User: What chemical problem does this site on a HIT family hydrolase from Bacillales pose for a binder?

Advisor: It mixes acidic loops with hydrophobic side chains, so a binder has to cover greasy surface without stranding the charges beside it. The starting design is an 84-residue helical minibinder. All structures and outcomes here are model predictions, untested by experiment.

User: These are the sequences.

Target: MDCIGCKLANKNEPVYVVYEDDYVCCFLDHLPFNEGHTLILPKKHFYEVEELDESTSKSIMEASILLSKVIKELYHPDGITICQNGGVFNELTHYHMHIVPRYENQSFSTFYSDDESANMGITERLKETQEKMVGIINKL

Starting binder: SILDKYEREIEKINDIEEYFRIMTVIGKAKKSGDKKISERARRLYRRYRRYIVYFIYANLGPESPEGKAALQQLKDVPEKLKKQ

In silico complex, binder last:
């Protein structure tokens, strides 16, 4: 079975990687809600959160902590939403965690809006965003 | 159903025009008076939107004239659906 999430997490499709370890690959969402919106995917094929093994679960949480620090340093958001969408709401059929910078003037209900992908200006700057985030990670 | 078909086909599509054609059909189904159909169509629309972006990056590249045109076309889909 060809899983797009597996291909992305193992860099068999183009991704803007900001961090990876033996268990996870973290790359920028290609349709970001805000600049710095990052996905954490396990390299093994898992669908639901309860399927994750202990090593993978640990790496996911540690990556989320690291990415939260990086995002705060770069973008000074008003907060960070960390979420996952399971079952029929999983858009990749592969487990992934969202790390999303948030601002008080932007309702989170728009995260689920069909119009959110129209944020193409941020998509056009993904390489620049990657370089900034990697730069911070290398200094921590 | 047609939504069942499109859900099974999403991993197999290798033509960007087919992606956009299918998104138009799914976009109309989002307006169904049957809430089960409209909610499912909305979820499938979001999946197709995401897969199109991955297809563009893998096959066209975001900096090519074709890739830029495809990304712009994707950006325009919500407005086109509102006019329907």
């Amino acid at each position: 079975m060809d899983c797009i999430g597996c291909k992305l997490a193992n860099k068999n499709e183009p991704v803007y990687v900001v961090y990876e370890d033996d268990y996870v690959c973290c790359f920028l969402d290609h349709l970001p809600f805000n600049e710095g919106h990052t996905l954490i995917l396990p390299k093994k094929h898992f669908y639901e959160v309860e399927e994750l093994d202990e090593s993978t679960s640990k790496s996911i949480m540690e990556a989320s902590i690291l990415l939260s620090k990086v995002i705060k340093e770069l973008y000074h958001p008003d907060g960070i939403t960390i979420c996952q969408n399971g079952g029929v709401f999983n858009e990749l059929t592969h487990y992934h965690m969202h790390i999303v910078p948030r601002y008080e003037n932007q309702s989170f209900s728009t995260f689920y809006s069909d119009d959110e992908s129209a944020n193409m200006g941020i998509t056009e700057r993904l390489k620049e965003t990657q370089e900034k985030m990697v730069g911070i990670i290398n200094k921590l | 159903s047609i939504l069942d078909k499109y859900e099974r086909e999403i991993e197999k599509i290798n033509d960007i025009e087919e992606y956009f054609r299918i998104m138009t059909v799914i976009g109309k189904a989002k307006k169904s008076g049957d809430k089960k159909i409209s909610e499912r169509a909305r979820r499938l629309y979001r999946r197709y939107r995401r897969y199109i972006v991955y297809f563009i990056y893998a096959n066209l590249g975001p900096e090519s004239p074709e890739g830029k045109a495809a990304l712009q076309q994707l950006k325009d889909v919500p407005e086109k659906l509102k006019k329907q």

Each candidate makes swaps in the parent, the best binder so far. What does E11→T do?

Advisor: Predicted affinity is essentially unchanged, so the parent stays. In a binder loop, E11 only grazes the target's D2, I4 and T93, and threonine just brushes D2. Neither offers much grip here.

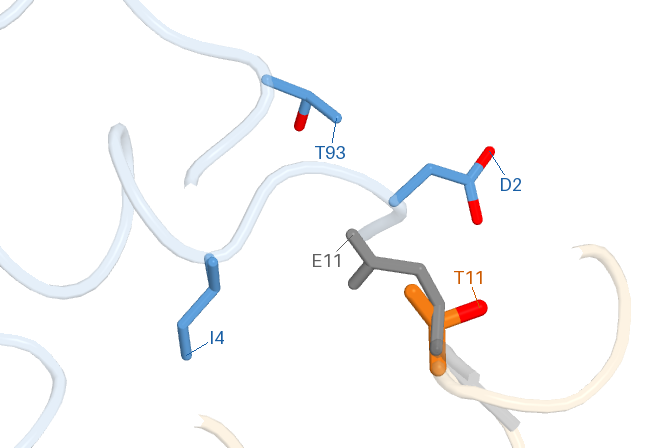
E11→T near target D2, I4 and T93, with the old side chain gray, the new one orange and target residues blue. These views use one predicted model apiece and draw its polar contacts as dashes; some don't hold up in repeat predictions, and the text doesn't count them.

User: What about R49→Y/A58→L/P62→L/K75→E?

Advisor: This candidate is far less likely to bind, by the model, and is dropped. On binder helix 3, tyrosine keeps R49's contact with target L31 but loses its hydrogen bond to the D114 backbone. L58 leaves target P14 for I4, K7, L8 and E13. L62 meets target Y16, and E75 still lies against M120. No single swap can be blamed.

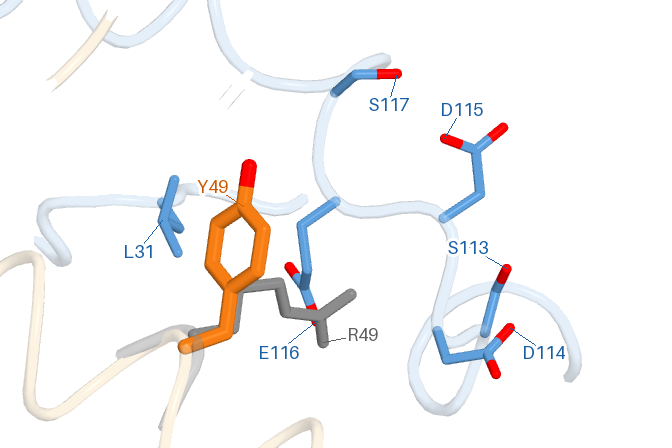
R49→Y beside target L31 and the stretch from S113 to S117.

User: And E11→T/Y57→F?

Advisor: Predicted affinity rises, and this becomes the parent. T11 now hydrogen-bonds to target D2. On helix 3, F57 keeps the tyrosine's contacts with target Y16 and H30 and adds T123 and L126. Since E11→T alone is neutral, the gain probably comes from phenylalanine, whose ring may settle into this largely nonpolar patch more easily without a hydroxyl.

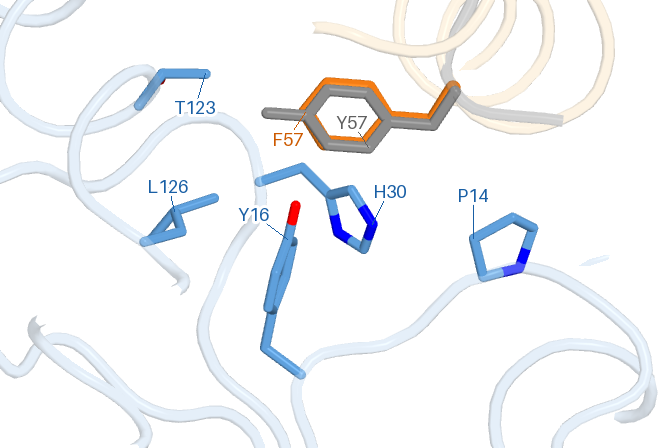
Y57→F among target P14, Y16, H30, T123 and L126.

User: How does T11→N/K30→N/Y51→M/V53→K fare?

Advisor: It is predicted to impair binding severely. The binder loses T11's hydrogen bond to target D2 and, on helix 2, K30's salt bridge to D114. M51 still touches target I4, while K53 stays against H30 and L31 and gains polar contacts, including a salt bridge to E116. These evidently don't compensate, though the culprit is unclear.

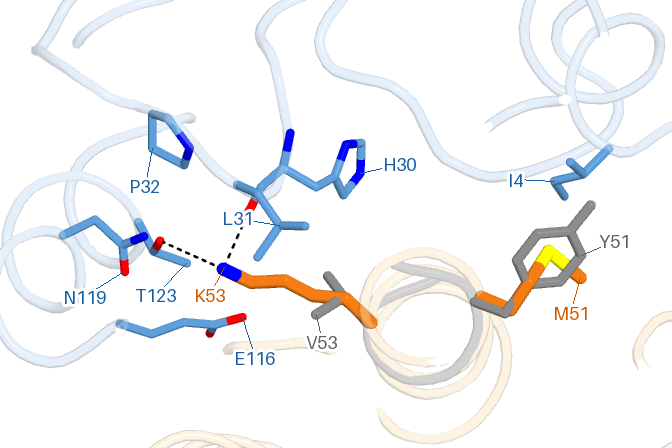
V53→K and Y51→M near target I4, H30, L31, E116 and T123.

User: What happens with Q73→R?

Advisor: The model finds it about as likely to bind as the parent, which is retained. Neither side chain at this helix 4 position makes lasting contact with the target, so the added charge has no partner there.

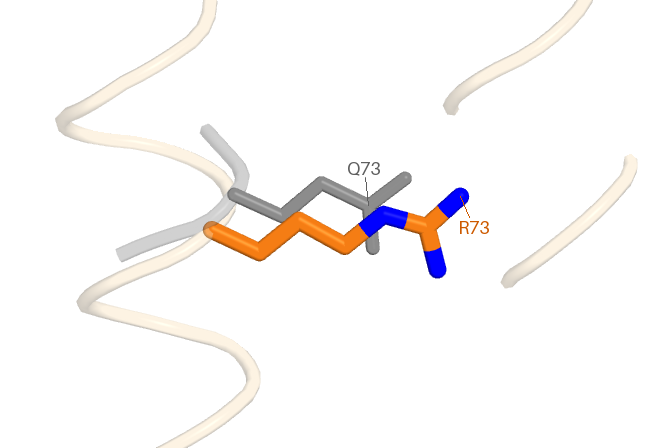
Q73→R, with no target residue close enough to draw.

User: And Y54→W?

Advisor: Predicted affinity falls. Like tyrosine, tryptophan sits on helix 3 against target I4, L8, H30 and L92, and it adds a hydrogen bond to H30. But binder R49 loses its salt bridge to target E116, and K75 leaves S117. The larger ring may shift how the binder seats.

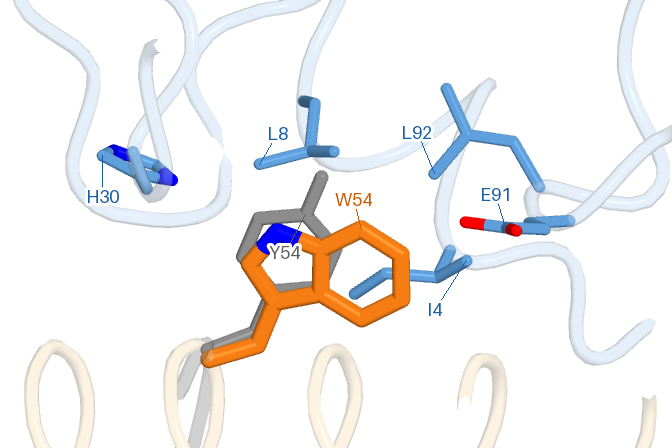
Y54→W among target I4, L8, H30 and L92.

User: What does M23→Y/R49→K/A58→K/E63→D give?

Advisor: A design more likely to bind, by the model, so all four swaps carry forward. K58 keeps alanine's contact with target P14 and adds a salt bridge to E13. K49 still rests on target L31 but gives up arginine's bonds to S113, D114 and E116. Binder Y23 and D63 have no lasting target contact. The new charge pair is a plausible contributor, but this candidate doesn't isolate it.

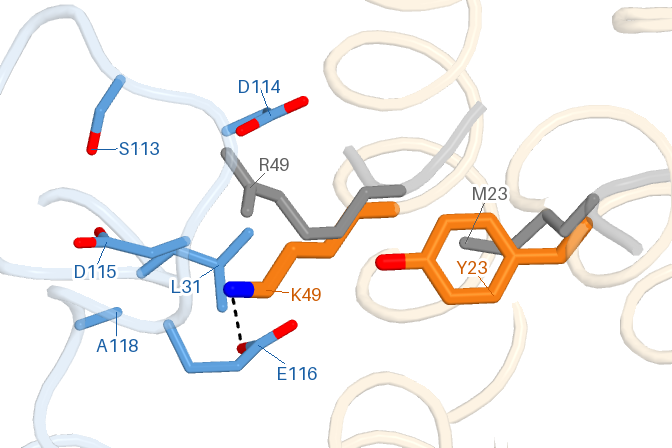
R49→K and M23→Y, with target L31 and S113 to E116.

User: How about R43→Q/K49→N/R50→Y/Y54→F?

Advisor: Predicted affinity falls sharply. Y50 cannot make R50's salt bridges to target D29 and E91, and Q43 keeps target V88 but loses F89. N49 still touches target L31, and F54 keeps the tyrosine's neighbours. Stripping three positive charges from a helix facing acidic loops may be the cost.

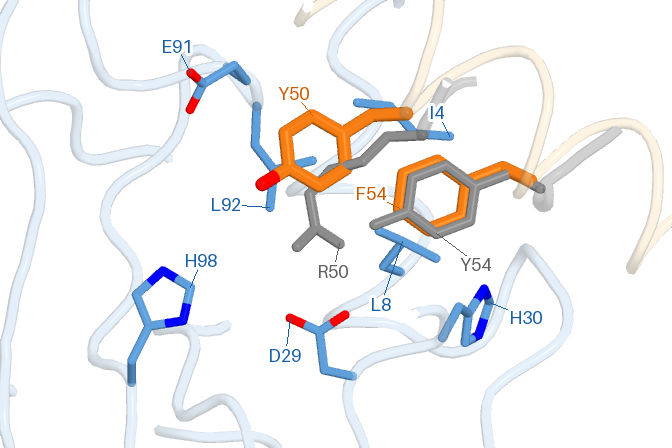
Y54→F and R50→Y near target I4, L8, D29, H30, E91 and L92.

User: What does V77→F do?

Advisor: It is predicted to improve binding and joins the parent. Neither residue at this helix 4 position holds onto the target, so direct contact doesn't explain the gain. Elsewhere, binder Y45 and R46 gain hydrogen bonds to target D115 and S117 respectively, and binder L74 meets M120. Phenylalanine may help position the binder's own helices.

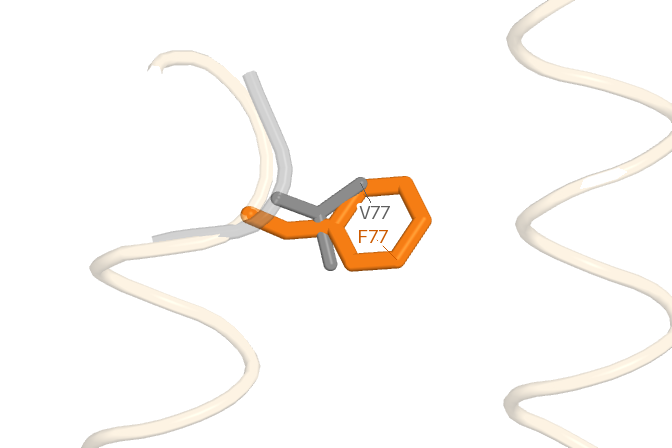
V77→F, with no target residue near enough to show.

User: And K58→M?

Advisor: By the model, it is much less likely to bind. Methionine loses the salt bridge to target E13 and moves from P14 toward I4 and L8, much as leucine did. Binder F57 also loses target L126, suggesting that a larger greasy side chain at 58 unsettles its neighbour.

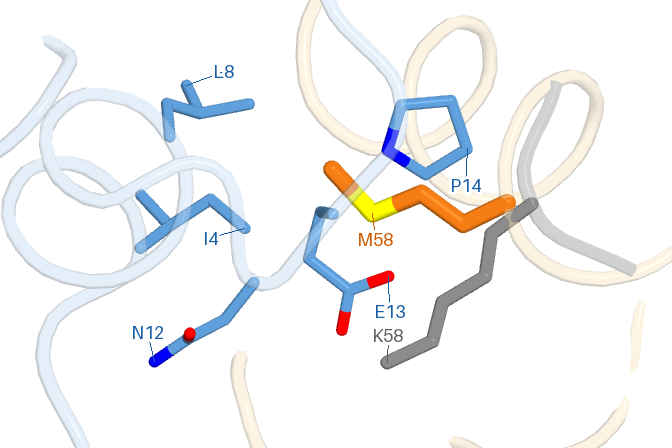
K58→M near target I4, L8, E13 and P14.

User: What about K58→E?

Advisor: Predicted affinity falls, though less than with methionine. Glutamate stays against target P14 but puts a negative charge beside E13. Since the uncharged swap does worse, charge is probably only part of the story, and staying on P14 may matter too.

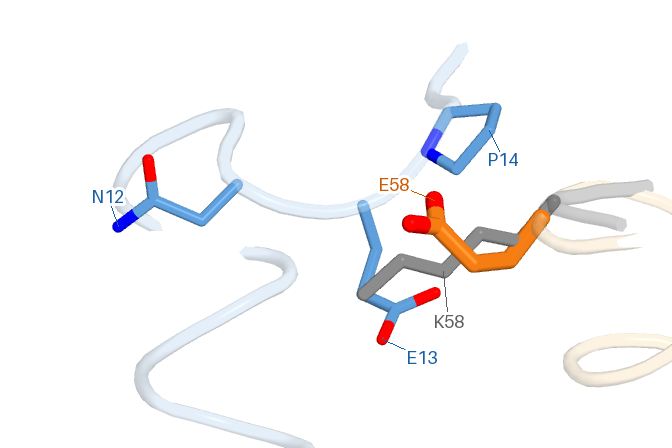
K58→E beside target N12, E13 and P14.

User: How does K49→Y come out?

Advisor: The swap is predicted to impair binding greatly. Tyrosine keeps target L31 and adds E116, S117 and M120, yet binder K30 and Y45 lose their bonds to target D115. The bulky ring may displace that acidic loop, at a cost the added contact doesn't repay.

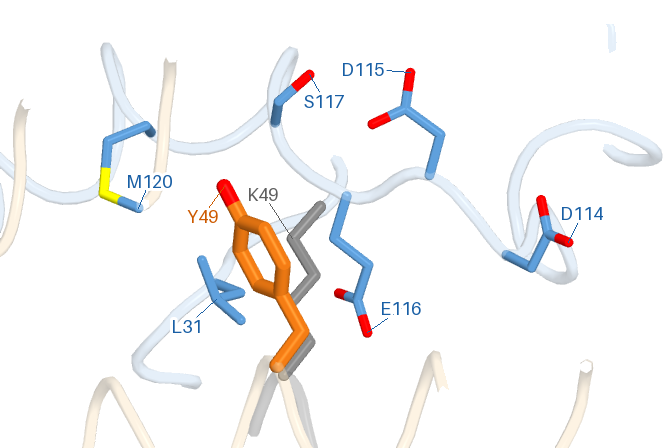
K49→Y with target L31, D114 to S117, and M120.

User: And R42→L/R46→E/L71→M/L74→V?

Advisor: Predicted affinity drops steeply. On helix 3, L42 loses the salt bridge to target D114. R46 pairs with target E91 and hydrogen-bonds to S117 and the F111 and S113 backbone, whereas E46 loses all this and puts like charge near D114. M71 keeps target M120, but V74 doesn't. The lost arginines are likely causes, though not tested separately.

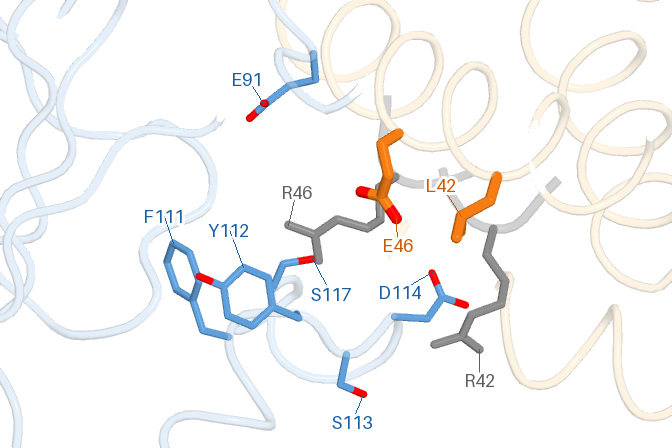
R46→E and R42→L facing target E91, F111 to D114, and S117.

User: What does K49→N do by itself?

Advisor: It makes the design less likely to bind, by the model. Asparagine trades target L31 for E116, and binder K30 and Y45 again lose their bonds to D115. A long, flexible cation may suit this spot by lying along the leucine while staying compatible with nearby acids.

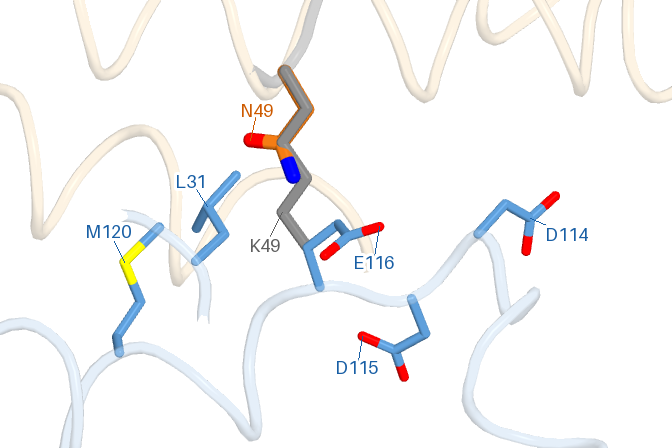
K49→N near target L31, D114, D115 and E116.

User: How about R46→S/L74→F?

Advisor: A large fall in predicted affinity follows. Serine hydrogen-bonds to target E91 but is too short to reach the loop from F111 to S117 as arginine does. F74 keeps target M120 and adds L31 and E116. Either swap could be responsible.

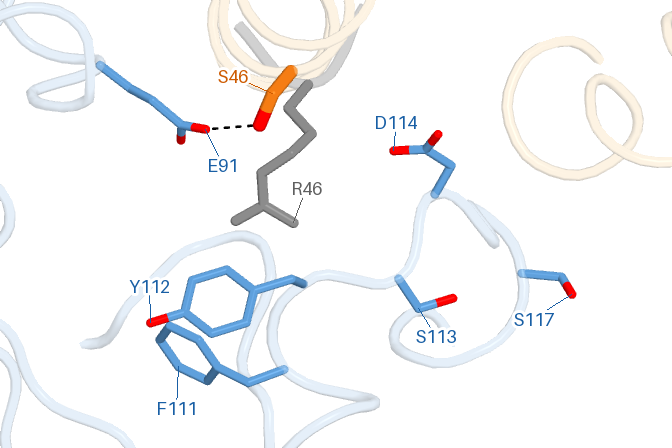
R46→S near target E91, F111 to D114, and S117.

User: And L74→H?

Advisor: It is predicted to impair binding badly. Leucine on helix 4 rests against target M120, which histidine hardly reaches, and binder Y45, R46 and P78 lose contacts with target D115 or S117. A polar ring seems a poor replacement for leucine beside that methionine.

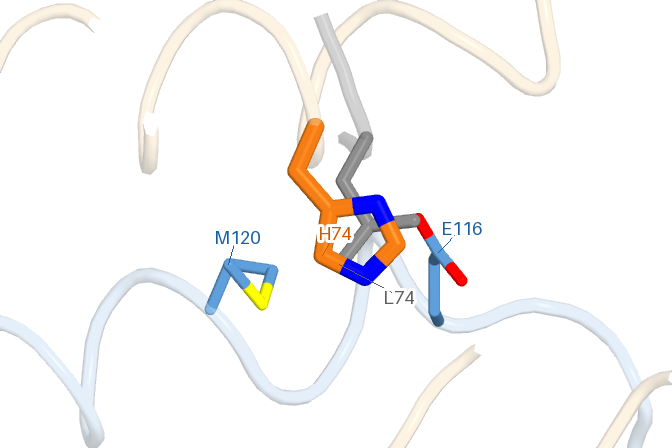
L74→H near target E116 and M120.

User: What happens with R50→H/Y54→S?

Advisor: The model makes this candidate far less likely to bind. H50 has a hydrogen bond to target E91 in place of the salt bridges to D29 and E91. S54 bonds to target E13 but vacates the patch of I4, L8, H30 and L92. Charge pairing and hydrophobic cover go together, so their shares are unknown.

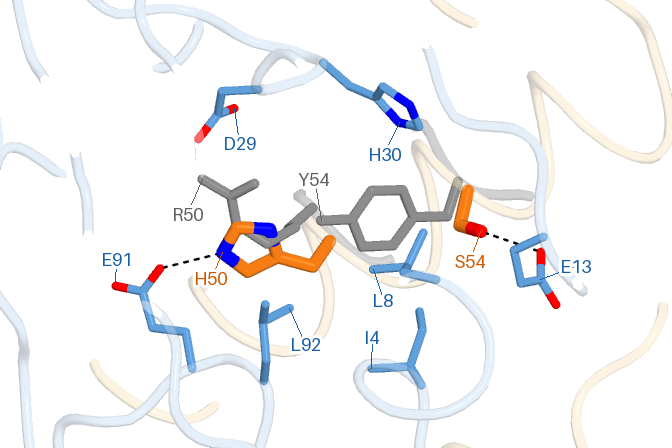
Y54→S and R50→H among target I4, L8, E13, D29, H30, E91 and L92.

User: And K30→R/R46→K/R47→H/L71→F?

Advisor: Predicted affinity falls, and the parent stands. R30 keeps the salt bridge to target D114 but loses D115. K46 bonds to the target's Y112 backbone but misses E91, F111, S113 and S117. H47 loses a hydrogen bond to the E91 backbone, while F71 adds target T123 to M120. Keeping the charge at 46 may not replace arginine's multiple hydrogen-bond donors, though the other swaps cloud that inference.

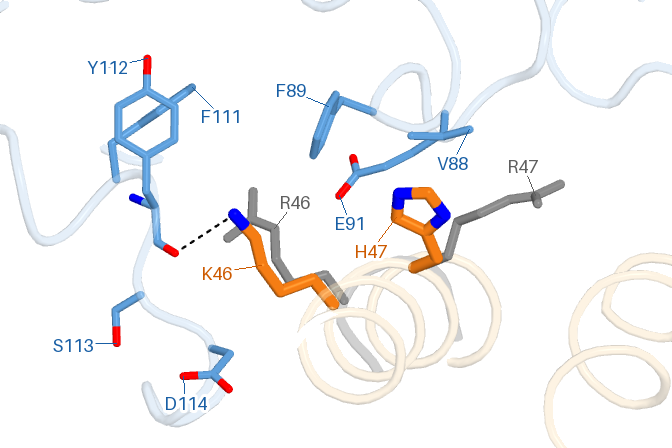
R46→K and R47→H near target V88, F89, E91 and F111 to D114.

User: Which design is best overall?

Advisor: The one carrying E11→T/M23→Y/R49→K/Y57→F/A58→K/E63→D/V77→F. It is far more likely to bind than the start, by the model, and its interface is predicted with confidence.

Final binder: SILDKYEREITKINDIEEYFRIYTVIGKAKKSGDKKISERARRLYRRYKRYIVYFIFKNLGPDSPEGKAALQQLKDFPEKLKKQ

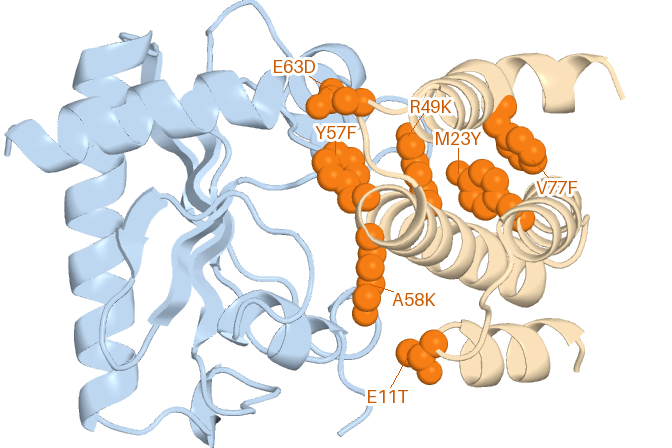
The whole final complex, with the target pale blue, the binder pale orange and side chains that differ from the start as orange spheres.

User: What does this target want from a binder?

Advisor: The predictions favor a helix combining long cations with aromatic rings. Binder R46 and R50 pair with target E91, R50 also with D29, and K30 and R42 with D114, although these positions are only tested in combinations. Single swaps support lysine at 58, beside target E13 and P14, and at 49, along L31.

For the hydrophobic surface, they favor binder Y54 over target I4, L8 and L92, F57 between Y16 and L126, and L74 against M120. Phenylalanine at 77 appears to help indirectly.

They argue against removing the cations that face the acidic loops, and against tryptophan at 54, tyrosine or asparagine at 49, methionine or glutamate at 58, and histidine at 74. Extra contacts at one position often fail to raise predicted affinity when established ones are lost elsewhere.